The target is a polyhydroxyalkanoic acid system protein from Pseudomonadota.

Target sequence: MSIEQTTINLGDEYDNALRDALRAVLLNNKAMGVDTSWGIGGSQEIAMSKVRLGDGLITIESETYIGLTISGPKQIVEKLAEEVRKELNPSSD

Starting antibody Fv: VH: QVQLQQSGPRLVRPSQTLSLTCAISGDSITDEDREWSWIRQSPSRGLEWLGRTLFFPFPHNDYAVSVKSRITVNPDTSRNQFTLQLNSVTPEDTALYYCARGDVSGSGFYIDYWGQGTLVTVSS VL: QSALTQPASVSGSPGQSITISCTGTSSDIGYYDYVSWYQQHPDKAPKVLLYDVSKRPSGVSSRFSGSKSGNTASLTISGLQAEDQADYHCSSLARNQRWVFGGGTKLTVL

Modelled complex:
Amino acid sequence: MSIEQTTINLGDEYDNALRDALRAVLLNNKAMGVDTSWGIGGSQEIAMSKVRLGDGLITIESETYIGLTISGPKQIVEKLAEEVRKELNPSSD
Amino acid sequence: QVQLQQSGPRLVRPSQTLSLTCAISGDSITDEDREWSWIRQSPSRGLEWLGRTLFFPFPHNDYAVSVKSRITVNPDTSRNQFTLQLNSVTPEDTALYYCARGDVSGSGFYIDYWGQGTLVTVSS
Amino acid sequence: QSALTQPASVSGSPGQSITISCTGTSSDIGYYDYVSWYQQHPDKAPKVLLYDVSKRPSGVSSRFSGSKSGNTASLTISGLQAEDQADYHCSSLARNQRWVFGGGTKLTVL
Repeated sequence: MSIEQTTINLGDEYDNALRDALRAVLLNNKAMGVDTSWGIGGSQEIAMSKVRLGDGLITIESETYIGLTISGPKQIVEKLAEEVRKELNPSSD
Repeated sequence: QVQLQQSGPRLVRPSQTLSLTCAISGDSITDEDREWSWIRQSPSRGLEWLGRTLFFPFPHNDYAVSVKSRITVNPDTSRNQFTLQLNSVTPEDTALYYCARGDVSGSGFYIDYWGQGTLVTVSS
Repeated sequence: QSALTQPASVSGSPGQSITISCTGTSSDIGYYDYVSWYQQHPDKAPKVLLYDVSKRPSGVSSRFSGSKSGNTASLTISGLQAEDQADYHCSSLARNQRWVFGGGTKLTVL
């Protein structure tokens, strides 16, 4: 009944190719922005964006020294993570 | 209700910097469902997207490959406006310049509001 | 030269249907389904007619319809009217997430 949640670390928060790949995947899945916030926790910068994909809510976080993470329903998050990997390596087909 | 009001000089000399400003009313520049573009139009090239600023999923700027070495688009969140700077202009940069709002929500991805246009002539 | 290819001009008589094509590479128009069409009357800014290939914004007549097959998108105007005489532009989000435009099509209503 409950939707299993997961978090996947996609890589470094400042990796431009990774950030472009994530944006491409979000666009291709017609993700809708819901909320965005920026902050500083101690000596670290934190950015969070919440997006909706159909019935699922995905949290995207960019955090200094932690990386770029996606969190939400397991099946959606795992699908998005796989699509990001494919976007970074399209010739691996 | 949304309005994009353009301002800036209409005559620019070659090698100088073309600078235009787009003031936004009826909306917020930081809305994650929006992108804010500069687009120009000339008889020889038609419509040409130059670049944008947006805040989805995080603050980011994108520029057309053809101008990326010369262009900067700057958001000014405190004044709810954004600017175009195009360096080292030549007569080929003569065009009608538009600022524009794009809708990037999950319901669509398109340009829904255009400024009034500014005809910029690059000439001695 | 434009990333997307449109016919330079098309013409039709009132009441007829016409179709304007927009073709590009797989990277320019084949990667996403974010194709939009804009109508531009003389001395006016463009106005969106269709987005996401075939969706109409509120207030746009159902006479305007769109489709895409492979790397070619099409705008169809049915029941052609004199006021449809204008320039028509296609646009697509390319794989590198930058917008590209077609060269434009001048529609003449005879």

All structures and binding outcomes here are computed predictions, and none has been measured.

The first variant, H:P57F/H:H60Y/L:Q97F, ranks lower than the starting design. (H: and L: mark the antibody's heavy and light chains, each numbered sequentially; target residues have no prefix.) Originally, H:P57 in CDR-H2 rests against R23 and L26 on a target helix, H:H60 grazes D20, and L:Q97 in CDR-L3 hydrogen-bonds to R23 and the D20 backbone. Three larger aromatic side chains may crowd this helix, but the variant yields no reliable structure in which to check.

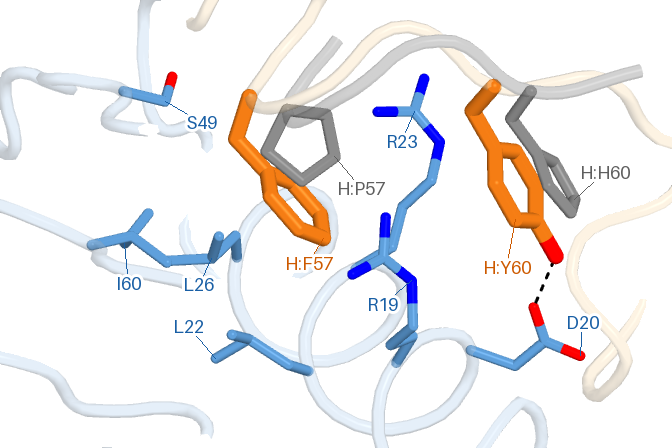
H:P57F and H:H60Y near R19, D20, R23 and L26, with old side chains in gray, new ones in orange and target residues in blue. Each close-up shows one of several predicted models, with close polar atoms joined by dashes; the discussion ignores those that don't recur across predictions.

H:R52T/H:S107T/L:Y32D ranks about level with the start, which stays in place. Removing H:R52 takes a positive charge away from R23, while H:S107 had little contact to lose. In CDR-L1, aspartate trades the tyrosine's packing against A24, L27 and N28 for a hydrogen bond to N28. H:H60 also gains a bond to R23 as L:Q97 loses its own, so gains and losses may cancel.

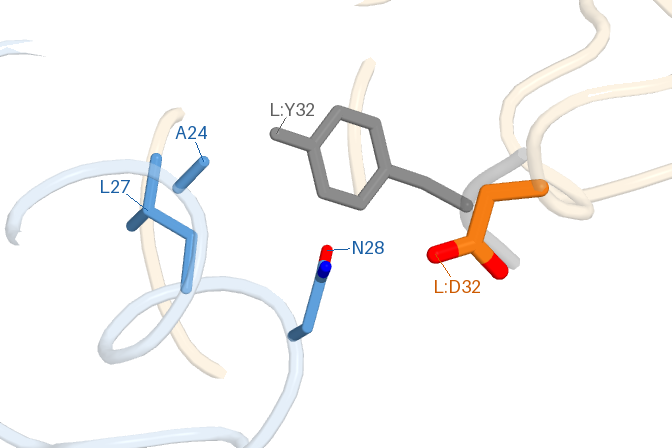
L:Y32D beside target residues A24, L27 and N28.

With H:E35D/H:P57F/H:G106S, computed binding is essentially unchanged, and nothing is kept. H:F57 retains the proline's partners, reaches R19, L22 and I60, and makes a backbone hydrogen bond to S49. H:S106 settles against K30, while H:D35 has no lasting contact. Phenylalanine evidently can fit at H:57, although in this combination the extra packing brings no net benefit.

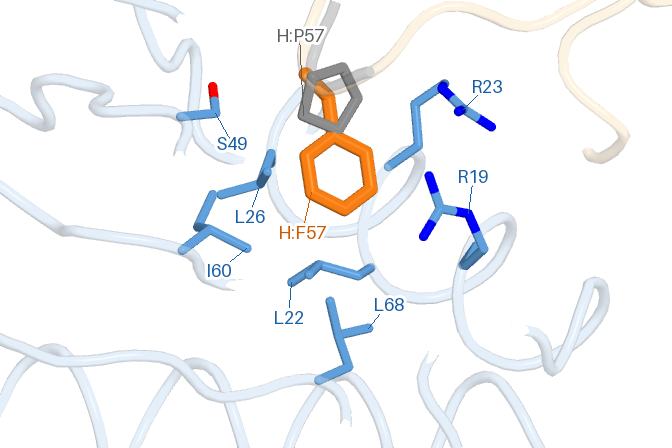
H:P57F among R19, L22, R23, L26, S49 and I60.

H:S105I/H:F109M/L:Y34Q is neither favored nor disfavored by the calculation, so the start remains the best design so far. In CDR-H3, the new isoleucine meets L26 and L27, and methionine takes over the phenylalanine's contact with L27. Both are reasonable partners for leucines. However, L:Q34 gives up the tyrosine's hydrogen bond to the L27 backbone, and the antibody shifts, drawing H:F56 away from G33 and V51. That may offset the new hydrophobic contact.

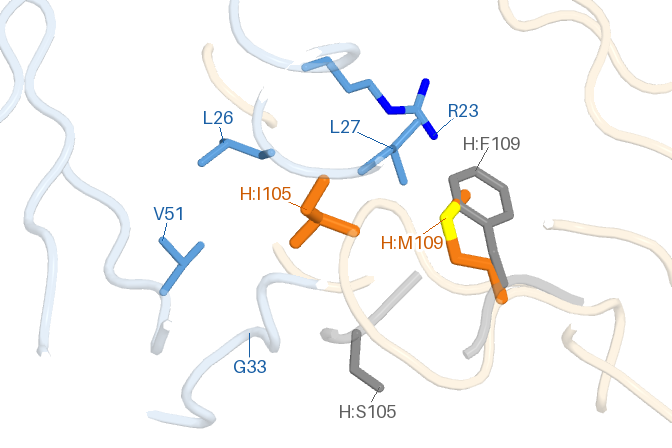
H:S105I and H:F109M near L26 and L27, with the old binder overlaid on the new pose.

H:E32R/L:Q97L improves the modelled interface and becomes the best design so far. In CDR-H1, the glutamate only skimmed the target strand running from G33 to T36. Arginine, longer and rich in hydrogen-bond donors, bonds to T36, S49 and the backbones of V34 and K50. Its neighbor H:D33 picks up a bond to the G33 backbone. L:L97 loses the glutamine's hydrogen bonds but still lies against R23 and A24. The arginine's network is a plausible source of the gain, though the two substitutions are not tested separately.

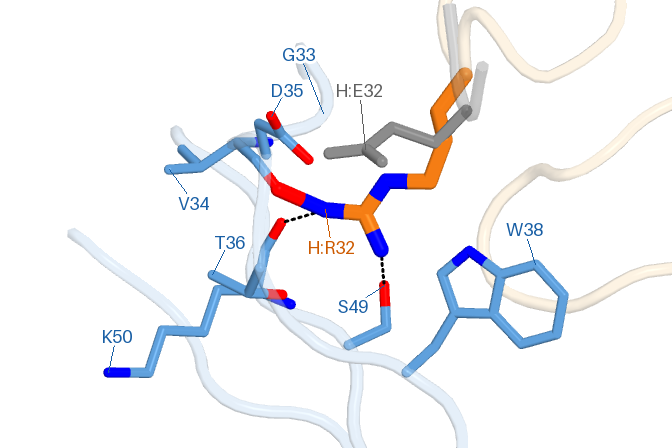
H:E32R alongside V34, T36, S49 and K50.

Computed binding goes down sharply with H:F56L/H:P59V/H:G106E, which is discarded. H:F56 had covered a nonpolar patch formed by L26, L27, A31, G33 and V51, while H:P59 leaned on W38 and H:G106 brushed K30 and A31. Leucine may fill the patch less well, and replacing a proline and a glycine may reshape the loops. These remain guesses, because the variant cannot be placed on the target with confidence.

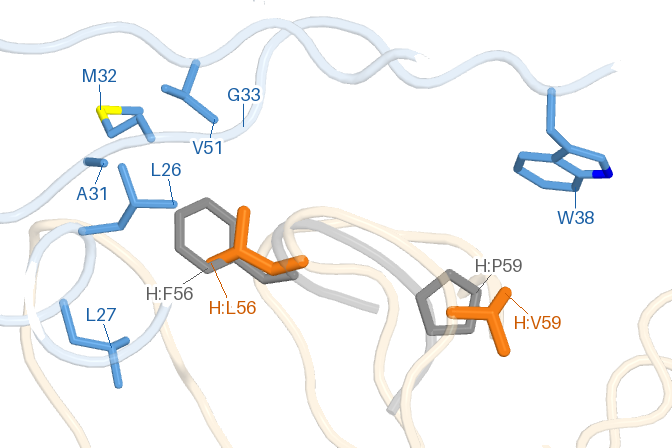
H:F56L and H:P59V with L26, L27, A31, G33, W38 and V51.

H:G108L/L:Y31H leaves the ranking about where it was and is not adopted. The glycine was at the fringe of K30, and the leucine replacing it finds no stable partner. L:Y31 had both packed against E87 and hydrogen-bonded to it, whereas the shorter histidine hardly reaches it. This suggests that the tyrosine's bond to E87 is not essential.

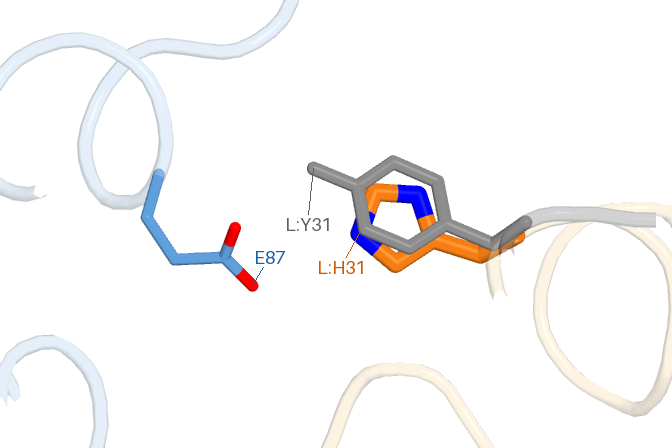
L:Y31H next to target residue E87.

The calculation disfavors H:F55D/L:Y34A, and both substitutions are dropped. Alanine cannot make the hydrogen bond that L:Y34 offered to N28. Position H:55 has no consistent target contact as either residue, but a new charge beside H:F56 could disturb CDR-H2 indirectly. Either change might account for the decline.

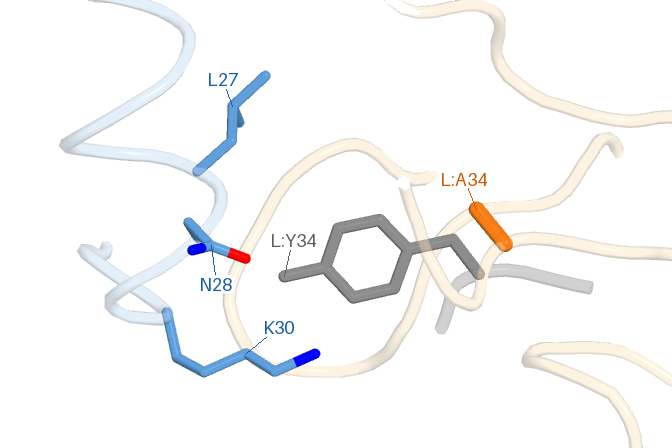
L:Y34A near L27, N28 and K30.

H:R52W/H:F58I ranks far lower than the best design so far and gives no trustworthy pose. H:F58 had spread across the target's strands, touching A47, M48, S49, I60 and S62, and a branched isoleucine may be a poor substitute for that flat ring. Tryptophan at H:52 removes the like charge near R23 but adds bulk. Since threonine was tolerated there earlier, losing the arginine itself seems an unlikely explanation.

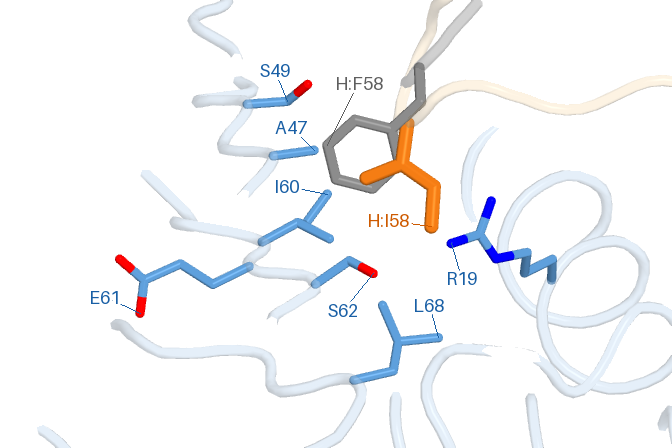
H:F58I facing A47, S49, I60, S62 and L68.

With H:P57D/H:V104H/H:S105M, the modelled interface deteriorates badly, and the variant is set aside. The proline had contacted R23, L26 and I60, H:V104 had touched L27, and H:S105 had bonded to the A31 backbone. No dependable complex emerges to show what replaces these contacts. Putting aspartate and histidine against largely hydrophobic partners is plausibly costly, even with the positive R23 nearby.

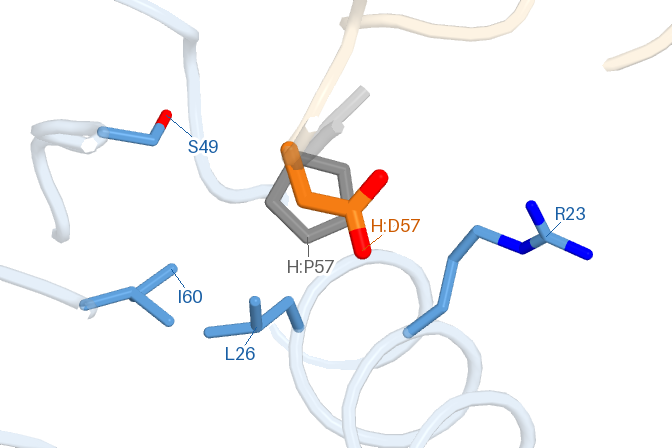
H:P57D surrounded by R23, L26, S49 and I60.

H:R32W/H:F56A/H:V104I is strongly disfavored by the calculation and goes no further. Tryptophan lies against M32, G33, T36 and V51 but makes none of the arginine's hydrogen bonds. Alanine at H:56 vacates the nonpolar patch and only grazes T36. H:I104 loses the valine's hold on L27, and H:F58 slips off A47 and M48. The tryptophan's new packing apparently cannot make up for these combined losses.

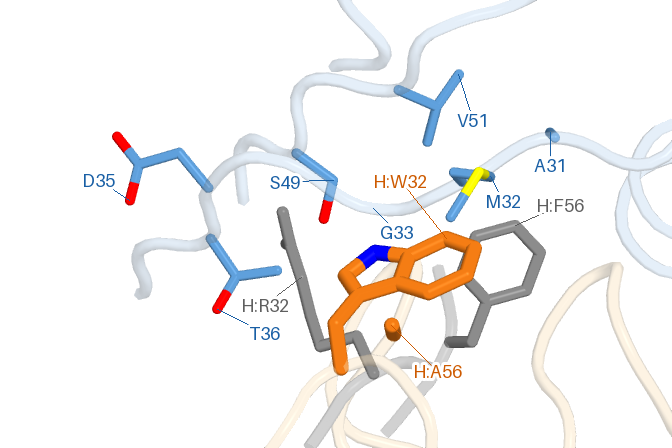
H:R32W and H:F56A near M32, G33, T36, S49 and V51.

For H:F56Q/L:D52W, computed binding falls steeply, so the best design so far stands. Glutamine puts a polar amide where the phenylalanine met L26, L27 and V51, and tryptophan in CDR-L2 removes the charge that paired with K30. The new binding geometry is too uncertain to interpret. Every variant replacing H:F56 has fared very poorly, which points to a need for its ring, although other substitutions always came along.

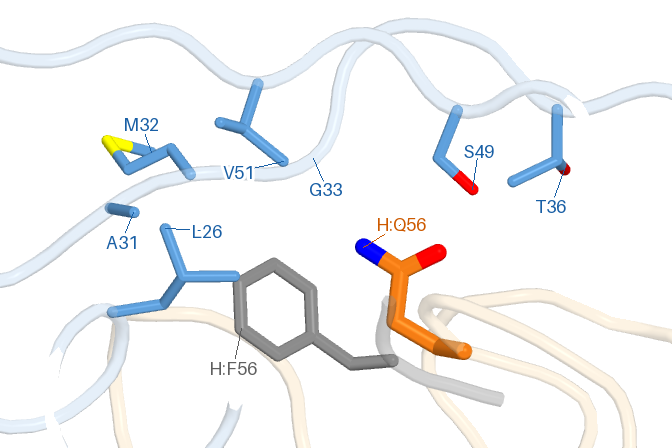
H:F56Q beside L26, A31, G33 and V51.

H:D33S/H:L54I/L:Y32K ranks higher, and all three substitutions carry forward. Their own contacts do not explain why. Serine loses the aspartate's bond to the G33 backbone, isoleucine loses the leucine's faint contact with R23, and lysine only brushes N28, where tyrosine had packed. Elsewhere, H:R32 gains packing against T36 and L:R98 forms a salt bridge with D20, so the benefit may be indirect.

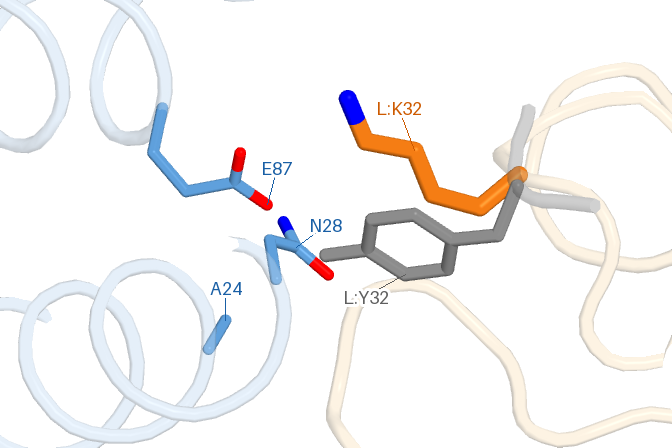
L:Y32K with A24, N28 and E87.

Computed binding goes up with H:G102A/H:D112A/L:A94T, making it the best design so far. None of these CDR-H3 and CDR-L3 positions holds a contact with the target, before or after. Around them, H:E35 gains a salt bridge to R23 as H:D62 loses one, the H:F56 backbone bonds to R23, and H:V104 meets L27. H:R32 gives up its T36 packing and its bond to the K50 backbone. The substitutions may act by adjusting how the loops sit.

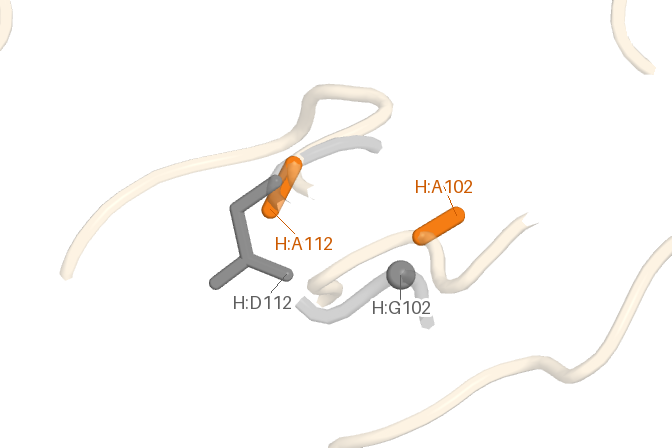
H:G102A and H:D112A, with no target residue close enough to be drawn.

H:R32G/H:P57F ranks far below that design and is rejected. Glycine erases the arginine's hydrogen bonds to T36 and S49 and its contact with G33. H:F57 fits against L22, R23 and I60 and keeps the backbone bond to S49, but R23 loses its links to H:E35 and the H:F56 backbone. Because H:P57F appeared in an earlier neutral variant, suspicion falls mainly on H:R32G, though the surrounding sequence has since changed.

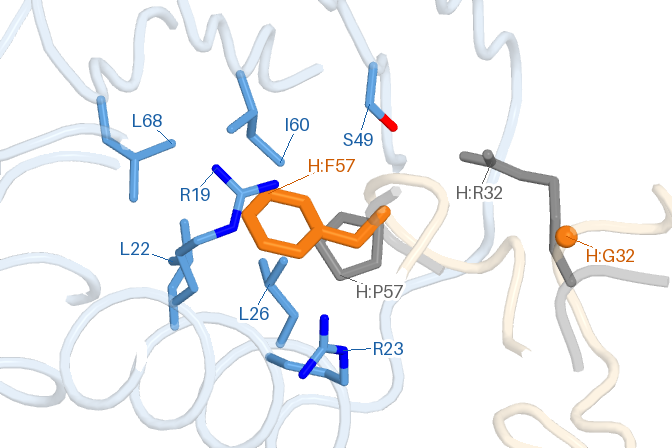
H:P57F and H:R32G with L22, R23, L26, S49 and I60.

The modelled interface deteriorates markedly with H:R32G/H:E35S, and neither substitution is kept. Both CDR-H1 positions lose touch with the target, removing the bonds to T36 and S49 and the salt bridge to R23. L:R98 also parts from D20. New contacts from H:H60, H:S105 and L:L97 do not appear to compensate. The result fits an important role for H:R32 without separating it from that of H:E35.

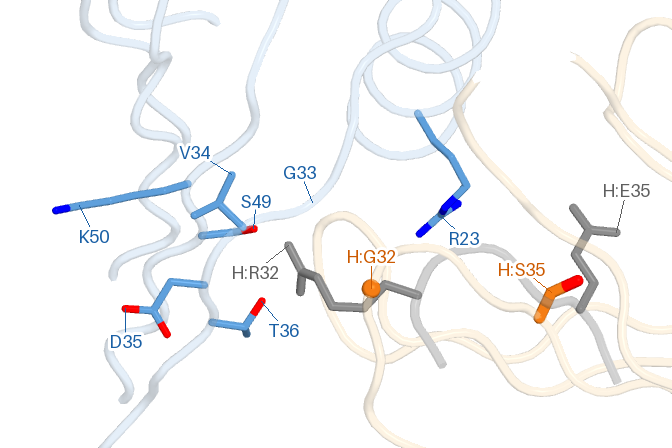
H:R32G and H:E35S near R23, G33, T36 and S49.

H:P57S/H:F58L/H:F109V sends computed binding far down and is not retained. The antibody moves on the target: serine leaves R23 and L26 for R19 and S62, and leucine lies toward E13, Y14 and E45, keeping only S62 of the phenylalanine's partners. H:V109 still reaches L27, but H:R32 loses its bonds to T36 and S49. The rigid proline and broad ring probably help hold CDR-H2 in register.

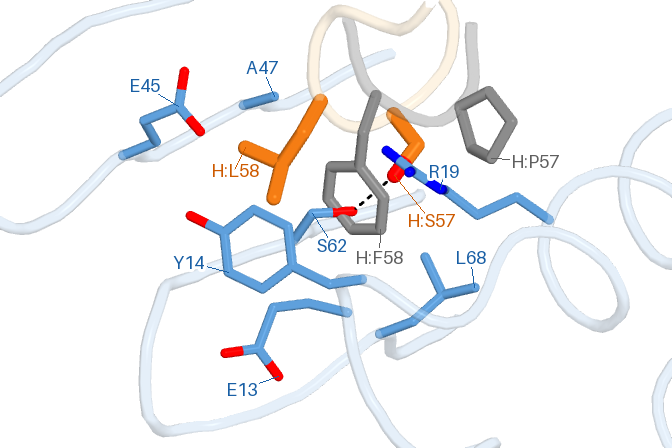
H:F58L and H:P57S near E13, Y14, R19, E45 and S62, with the old binder overlaid on the new pose.

The best design overall carries H:E32R/H:D33S/H:L54I/H:G102A/H:D112A/L:Y32K/L:A94T/L:Q97L. It ranks far higher than the start, and its interface is predicted with confidence.

Final sequence: VH: QVQLQQSGPRLVRPSQTLSLTCAISGDSITDRSREWSWIRQSPSRGLEWLGRTIFFPFPHNDYAVSVKSRITVNPDTSRNQFTLQLNSVTPEDTALYYCARADVSGSGFYIAYWGQGTLVTVSS VL: QSALTQPASVSGSPGQSITISCTGTSSDIGYKDYVSWYQQHPDKAPKVLLYDVSKRPSGVSSRFSGSKSGNTASLTISGLQAEDQADYHCSSLTRNLRWVFGGGTKLTVL

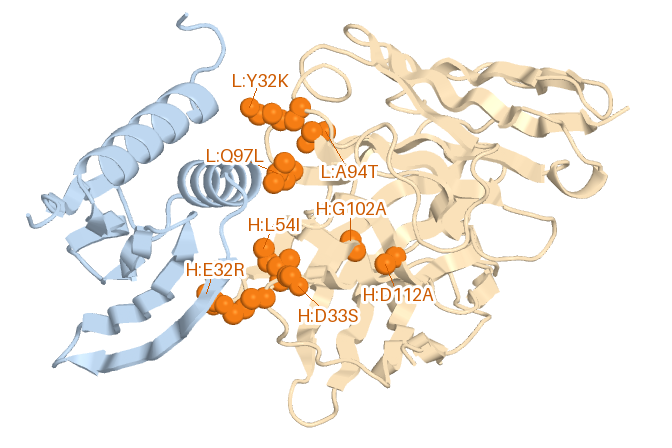
The whole final complex, with the target in pale blue, the binder in pale orange and side chains that differ from the start as orange spheres.

Against this target, the predictions favor a hydrophobic CDR-H2 tip spanning helix and strands. That means phenylalanine at H:56 for the patch around L26, L27 and V51, phenylalanine at H:58 for the surface around A47 and I60, and prolines at H:57 and H:59 against L26 and W38, respectively. Nonpolar side chains at H:104, H:109 and L:97 complete the cover over L27.

Around that core, they favor well-placed polar partners: arginine at H:32 to bond with T36 and S49, glutamate at H:35 for R23, tyrosine at L:34 for N28, and arginine at L:98 for D20. Modest substitutions away from direct contact are also worth exploring, as H:102, H:112 and L:94 suggest.

The changes to avoid are shrinking the rings at H:56 and H:58, placing polar residues at H:56 or H:57, and removing the arginine at H:32. Each of these lessons is inferred from substitutions made in groups. Extra packing alone does not reliably raise predicted binding, so a new contact should be weighed against whatever it displaces.